Engineer: The target is a hemerythrin-like domain-containing protein from Oxalobacteraceae: MQAVKWSPEMSVGVAAMDDAHRALLEELSRLGAAPDDQFATGFLALIAAVERDFRNEEELMEQIDFPALRCHREQHARALSGLHHVAPRVMRGDLAAGREAAKLLPQWFLVHLSTMDVALAAALDAAGLLTQ

The starting antibody Fv is: VH: DVQLQESGPSLVKPSQTLSLTCSVTGDSITNNDWSWIRKFPGNRLEYMGYVFSDDFIFYNPSLKSRISITRDTSKNQYYLDLNSVTTEDTATYYCANFLGEYWGQGTLVTVSA VL: DIVLTQSPATLSVTPGNSVSLSCRASQSVIQLLHWYQQKSHESPRLLIKFVDDLESGIPSRFSGSGSGTDFTLSINSVETEDFGMYFCQQLGNQLSTFGGGTKLEIK

A model of the two together, with the target as the first chain:
């Protein structure tokens, strides 16, 4: 159950995506170390980081008319829906639900990165946008 | 509990299409991501491809021109079609969810004239 | 393709002793590495996911460790039911691949 930390091997070669992924993993690490009296605030900060990462990716997909945009958006929407479902429980003091979500999200992220985000990066490369 | 079972022919002739069905019980296939894996004689495992619940699909490039993975949510089944088989496609075929938590029993398919 | 090299190919052990099985990846798999057990005439059984996350229902004598390209499955105090094949799988690339396996057998 080791924390997921950013490493260069997670790079997809798109600076905007890499920066957002790094920021997301930093928020997850901070939240995992947060004491109970700071957890609810940290959980809301995590949701904001996830929303920013997903918006950046969807904007890139729109720029190239990415064929799998709909599927990518659905996966993003499901992850956000799960976090937003848990947030009221955390705000009422059910921190166990929030800590469970914060443990599962890194696993979801690694799968999302290695499958859907890699496919997006390859399409950006084919369109000549990878170095931007 | 989630259970998977492969079904289909055990013998297929070269140049034909191998078609397999994975029947899923204990949960809806819309609640998971699904894959096909095969094991050759000699214990080598090969990942064939997957379909996610949102219809995101990936195929092994070595099979890309020959493979199709589809699903039917009304029957709670997903499928493998492998076209133009040769004797090198003889293997035990498994259905499994993407994360490998659930596997079918495996079905041996022999490609022989 | 990411090549996973498992060693040793065969490991003979007396029940009660502990063993470690190695899986080395040709490039980083970013913690997307799973371990399976497969006994004769059975389908693979997931033991460890994401390097070190023990699957529900798997005995605690199994553990995983490693990072980057070097990964280890450890079995503390091997039992007779543990004999069989062990495979690693990486999912850190769009194309998932498996190692060639390690056969754990009675000494």
């Amino acid at each position: 159950m080791q924390a997921v930390k950013w490493s260069p091997e997670m790079s997809v070669g798109v600076a905007a995506m890499d920066d957002a992924h790094r920021a997301l993993l930093e928020e997850l690490s901070r939240l995992g170390a947060a004491p109970d009296d700071q957890f609810a605030t940290g959980f809301l900060a995590l949701i904001a980081a996830v929303e920013r990462d997903f918006r950046n990716e969807e904007e890139l997909m729109e720029q190239i008319d990415f064929p799998a945009l709909r599927c990518h958006r659905e996966q993003h929407a499901r992850a956000l829906s799960g976090l937003h479902h848990v947030a009221p429980r955390v705000m009422r003091g059910d921190l166990a639900a929030g800590r469970e979500a914060a443990k599962l999200l890194p696993q979801w992220f690694l799968v999302h990165l290695s499958t859907m985000d890699v496919a997006l990066a390859a399409a950006l490369d084919a369109a000549g946008l990878l170095t931007q | 509990d989630v259970q998977l079972q492969e079904s289909g022919p055990s013998l297929v002739k070269p140049s034909q299409t191998l078609s397999l069905t994975c029947s899923v019980t204990g949960d809806s296939i819309t609640n998971n991501d699904w894959s096909w894996i095969r094991k050759f004689p000699g214990n080598r495992l090969e990942y064939m491809g997957y379909v996610f619940s949102d219809d995101f699909i990936f195929y092994n490039p070595s099979l890309k021109s020959r493979i199709s993975i589809t699903r039917d949510t009304s029957k709670n089944q997903y499928y493998l079609d492998l076209n133009s088989v040769t004797t090198e496609d003889t293997a035990t075929y498994y259905c499994a969810n993407f994360l490998g938590e659930y596997w079918g029993q495996g079905t041996l398919v022999t490609v022989s004239a | 393709d990411i090549v996973l090299t498992q060693s040793p190919a065969t490991l003979s052990v007396t029940p009660g002793n502990s063993v470690s099985l190695s899986c080395r990846a040709s490039q980083s798999v970013i913690q997307l590495l799973h371990w399976y057990q497969q006994k004769s005439h059975e389908s693979p059984r997931l033991l460890i996911k994401f390097v070190d996350d023990l699957e529900s229902g798997i005995p605690s004598r199994f553990s995983g460790s490693g990072s980057g390209t070097d990964f280890t499955l450890s079995i503390n105090s091997v039992e007779t039911e543990d004999f069989g094949m062990y495979f690693c799988q990486q999912l850190g690339n769009q194309l998932s691949t498996f190692g060639g396996g390690t056969k754990l057998e009675i000494k």

Where does it sit?

Analyst: Mostly against a helical stretch of the target from Q107 to A119. The heavy chain (HC) also reaches target C71 and R78, and the light chain (LC) reaches target Q2, E9 and M10. Numbering runs sequentially along each chain. All structures and outcomes here come from computation, and none from measurement. Each trial is compared with the baseline, the best design so far.

Engineer: Is the LC S28->M + I30->M + D52->P variant predicted to bind less well than the baseline?

Analyst: Yes, far less well, and it has no reliable pose. In CDR-L1, S28 lies against target E9, and I30 against target E9, M10 and L110. D52, in CDR-L2, hydrogen-bonds to the target's Q2 backbone. Proline lacks that carboxylate, and the methionines may fit poorly, but the three effects can't be separated.

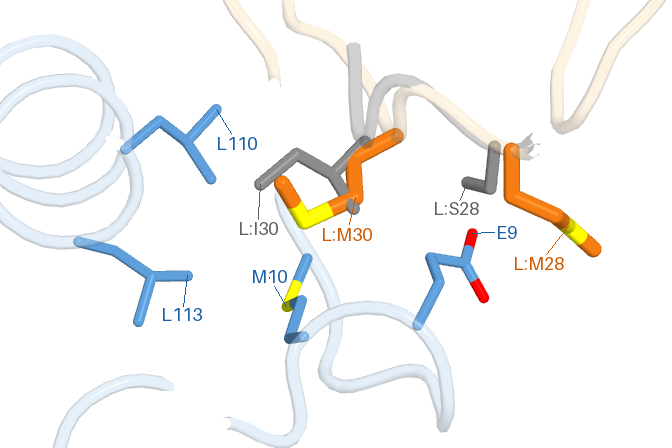
LC S28->M and I30->M near target E9, M10 and L110, with old side chains gray, new ones orange and target residues blue. Each close-up shows one of several predicted models, with close polar atoms joined by dashes; the text follows the consensus of the predictions, so the two can differ.

Engineer: Tell me whether HC F56->K gains or loses predicted affinity.

Analyst: It loses a great deal. This CDR-H2 ring rests on target T115, M116 and A119, a largely nonpolar patch. With lysine, no dependable pose emerges, probably because a flexible, charged chain replaces the ring's surface poorly.

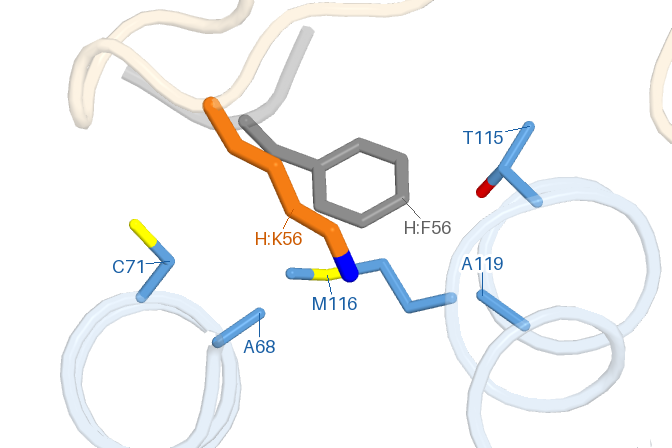
HC F56->K, overlaid on the baseline pose, near target T115, M116 and A119.

Engineer: What's the computed verdict on HC F52->T + LC S28->K?

Analyst: Unfavorable: much weaker predicted binding, with the placement uncertain. HC F52, also in CDR-H2, covers target T115, which the smaller threonine may not reach. Lysine could in principle pair with target E9, but any such benefit fails to rescue the combination.

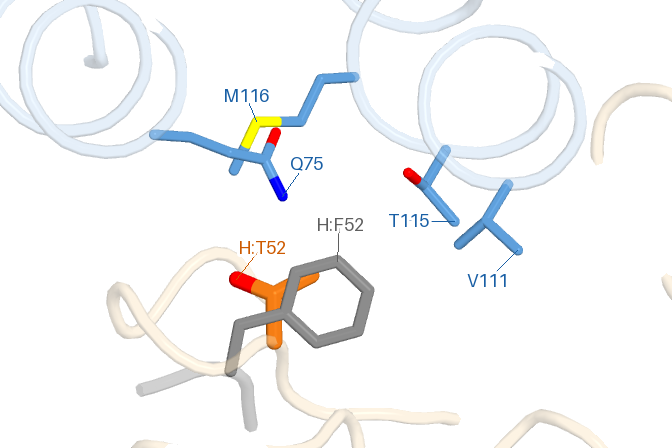
HC F52->T near target V111, T115 and M116.

Engineer: In what direction, if any, would HC Y50->S + F98->S + LC I30->R move modelled binding?

Analyst: Sharply downward. HC Y50 in CDR-H2 leans on target T115, and HC F98 in CDR-H3 on target V111. The serines remove both rings, while arginine brings charge toward target M10 and L110. Lost hydrophobic packing is a plausible cause, though the variant has no trustworthy pose to show it.

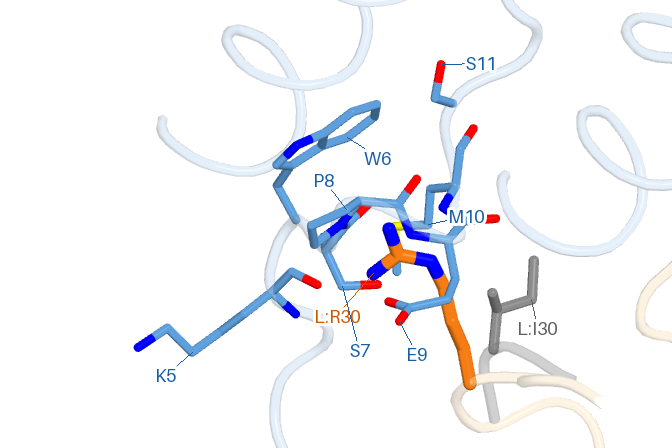
LC I30->R, overlaid on the baseline pose, near target residues K5 through S11.

Engineer: Does HC F52->E lose predicted affinity?

Analyst: Yes, heavily, and the complex has no settled arrangement. This time position 52 changes alone. Glutamate, like threonine earlier, removes the ring from target T115, which suggests that this spot needs a broad nonpolar side chain.

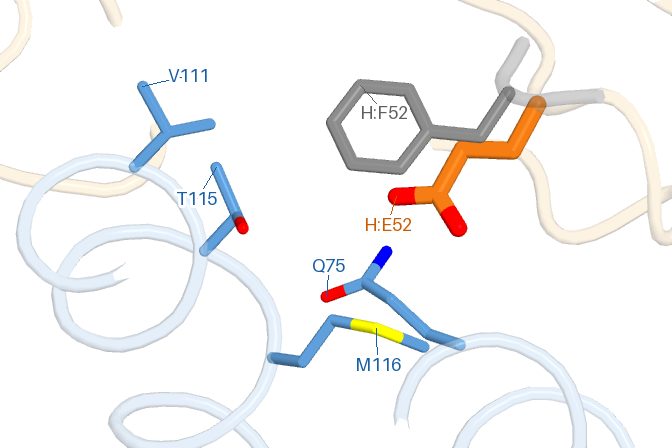
HC F52->E, overlaid on the baseline pose, near target V111, T115 and M116.

Engineer: Is LC G92->Y predicted to bind less well than the baseline?

Analyst: No, far better, and it becomes the baseline. This CDR-L3 glycine only grazes target S114, whereas tyrosine reaches target E9 and hydrogen-bonds to its backbone. It seems to fill unused space. The HC contacts shift too: D33 gains a hydrogen bond to target Q75 and a salt bridge with target R78. HC S53 gives up its bond to R78 and takes over from HC D54 against target C71.

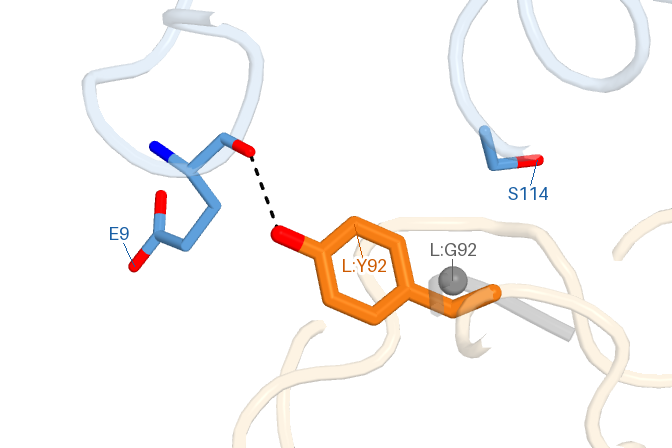
LC G92->Y near target E9 and S114.

Engineer: Does LC S28->D gain or lose affinity in the predictions?

Analyst: It loses substantially, leaving no convincing pose. Serine sits against target E9, so aspartate would put two negative charges together. Repulsion may contribute, but methionine and lysine also appeared here in losing combinations, so a need for something small and neutral is possible too.

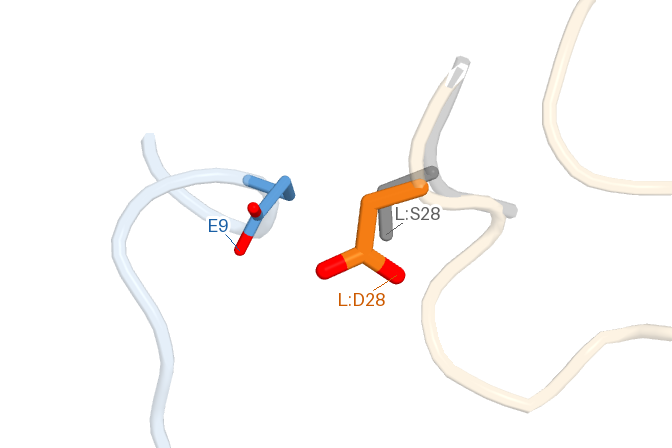
LC S28->D, overlaid on the baseline pose, beside target E9.

Engineer: What's the predicted verdict on LC Q31->W?

Analyst: Unfavorable: much weaker modelled binding. This CDR-L1 glutamine lies against target V4. Tryptophan might seem a good partner for valine, yet the variant finds no clear placement. The rigid double ring may be too bulky beside the target's N-terminal loop.

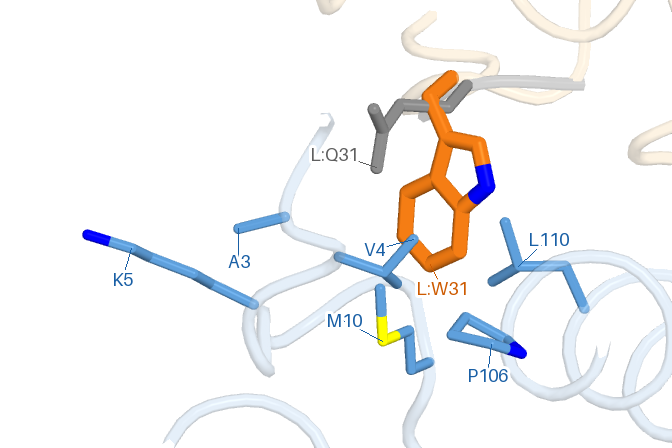
LC Q31->W, overlaid on the baseline pose, near target V4, K5 and M10.

Engineer: Which way would HC S53->D + LC F50->G move predicted binding?

Analyst: Far downward. HC D53 keeps serine's contact with target C71 but brings its charge close to target E74. In CDR-L2, F50 covers target Q107 and V111, while glycine only brushes Q107. Repulsion and lost packing could both matter, and a new backbone hydrogen bond from LC Y92 to target S114 doesn't compensate.

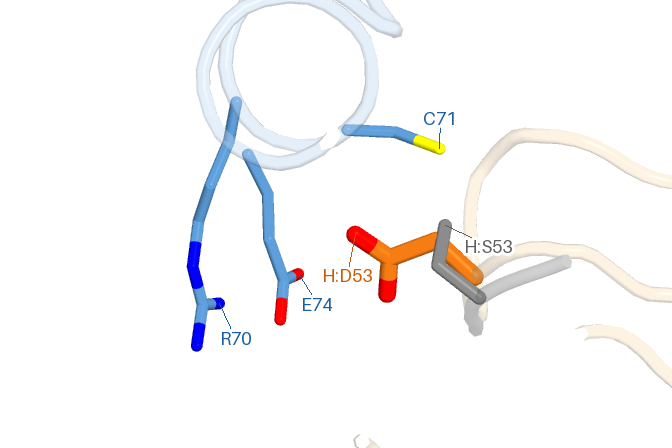
HC S53->D near target R70, C71 and E74.

Engineer: Does the HC F98->I + LC I30->L + F50->L variant lose computed affinity?

Analyst: Yes, a lot, and its pose is unresolved. HC F98 and LC F50 both touch target V111, and LC I30 now rests on target E9 and M10. All three replacements stay hydrophobic, so shape appears to matter as well, although I can't tell at which position.

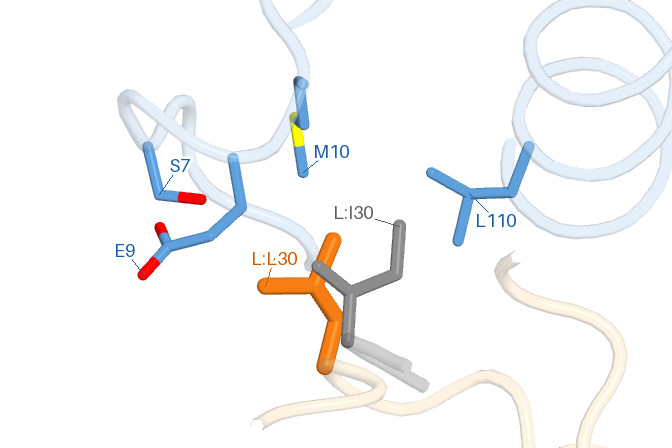
LC I30->L near target E9, M10 and L110.

Engineer: Is HC D55->L + LC L32->M expected to bind less well than the baseline?

Analyst: Yes, far less well, with no reliable pose. HC D55, in CDR-H2, forms a salt bridge with target R70 that leucine cannot make. LC L32, in CDR-L1, nestles against target L110 and V111, where flexible methionine may fit less snugly. Either could be responsible.

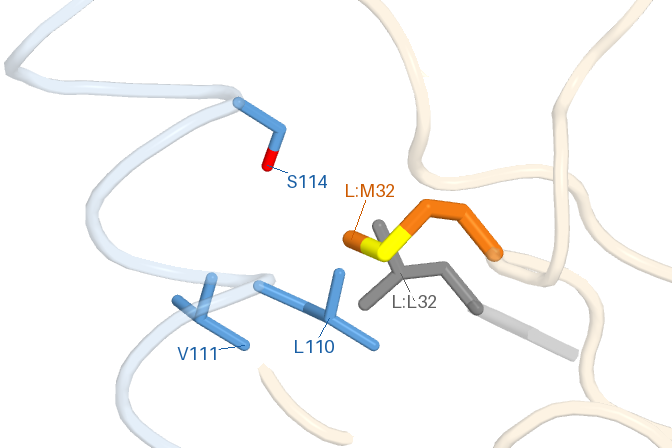
LC L32->M near target L110, V111 and S114.

Engineer: Tell me whether HC F98->P + L99->M + LC I30->G gains or loses modelled affinity.

Analyst: It loses badly and can't be placed with confidence. Proline removes the aromatic ring from target V111 and may distort CDR-H3, while HC L99 has only a glancing contact with V111 to lose. Glycine leaves no side chain to meet target E9 and M10. The blame can't be divided among them.

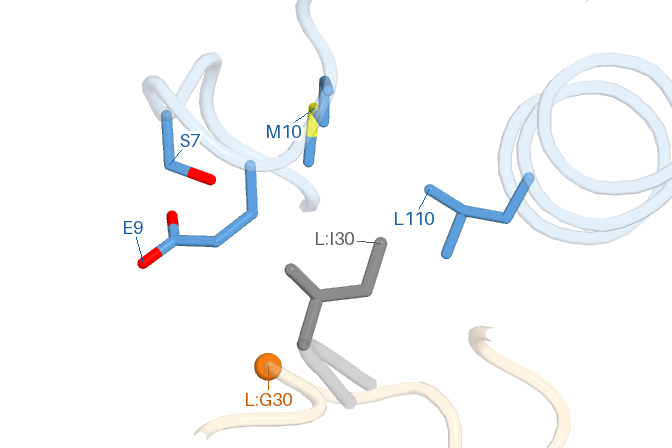
LC I30->G, overlaid on the baseline pose, near target E9, M10 and L110.

Engineer: What's the computed verdict on LC L95->Q + S96->V?

Analyst: Favorable: stronger predicted binding, so both substitutions join the baseline. Neither CDR-L3 position touches the target consistently, before or after, but their neighbors gain contacts. LC N93 makes a backbone hydrogen bond to target S114, and LC Q94 bonds backbone to backbone with S114 and settles against target T115. The pair probably works indirectly, by adjusting the loop.

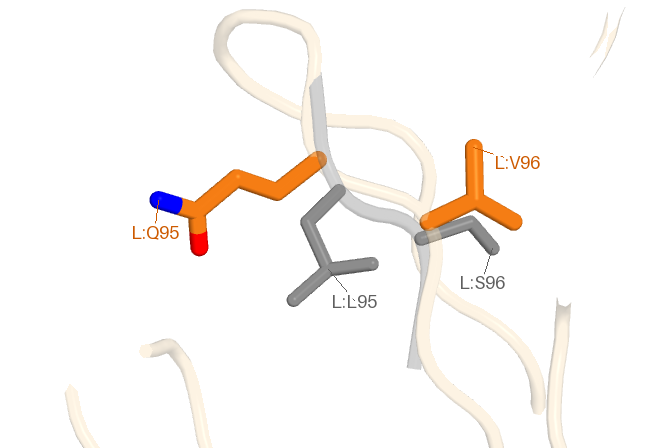
LC L95->Q and S96->V, with no target residue near enough to draw.

Engineer: In what direction, if any, would HC T30->S + D33->E + LC Y92->W move predicted binding?

Analyst: Upward, and all three are kept. In CDR-H1, position 30 skims target R78 either way, and E33 preserves aspartate's hydrogen bond to target Q75 and salt bridge with R78. LC W92 trades tyrosine's contacts with target E9 for packing against target L113 and S114, and HC F56 gains target A68. Added packing may explain the improvement, but no substitution is isolated.

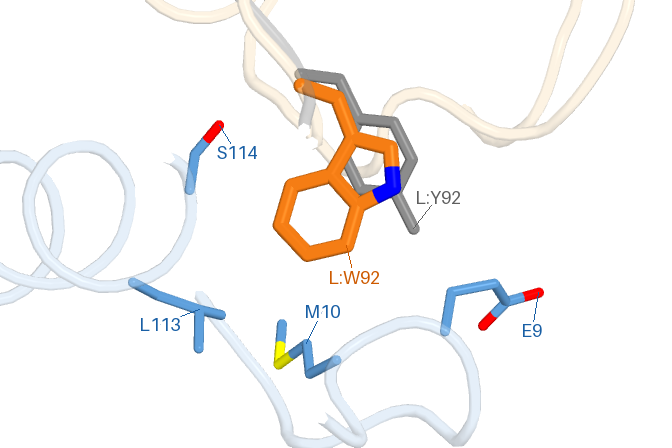
LC Y92->W near target E9, M10, L113 and S114.

Engineer: Which design comes out best overall?

Analyst: That last one, with HC T30->S + D33->E + LC G92->W + L95->Q + S96->V relative to the start. Its modelled interface is confident, and its predicted binding is far better than the starting design's.

Its sequence is: VH: DVQLQESGPSLVKPSQTLSLTCSVTGDSISNNEWSWIRKFPGNRLEYMGYVFSDDFIFYNPSLKSRISITRDTSKNQYYLDLNSVTTEDTATYYCANFLGEYWGQGTLVTVSA VL: DIVLTQSPATLSVTPGNSVSLSCRASQSVIQLLHWYQQKSHESPRLLIKFVDDLESGIPSRFSGSGSGTDFTLSINSVETEDFGMYFCQQLWNQQVTFGGGTKLEIK

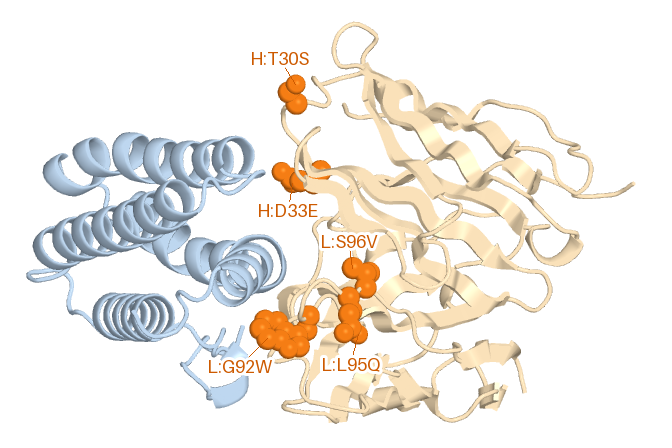
The final complex, with the target pale blue, the binder pale orange and side chains that differ from the start as orange spheres.

Engineer: So what does this target want from a binder?

Analyst: The predictions favor aromatic rings along the helix: HC F52 and F56 over target T115 and M116, HC F98 and LC F50 at target V111, and tyrosine or tryptophan at LC 92. Single substitutions support HC 52, HC 56 and LC 92; the other two rings change only in combinations.

Around that core, the favored designs keep branched hydrophobic residues at LC 30 and 32, and a CDR-L3 backbone that hydrogen-bonds to target S114. Acidic residues meet suitable partners: HC 33 with target Q75 and R78, LC D52 with the target's Q2 backbone, and LC D53 with target Q107.

The predictions argue against shrinking the rings or replacing them with charges, against tryptophan at LC 31, and against an acid at LC 28 beside target E9. An acid at HC 53, near target E74, is also suspect.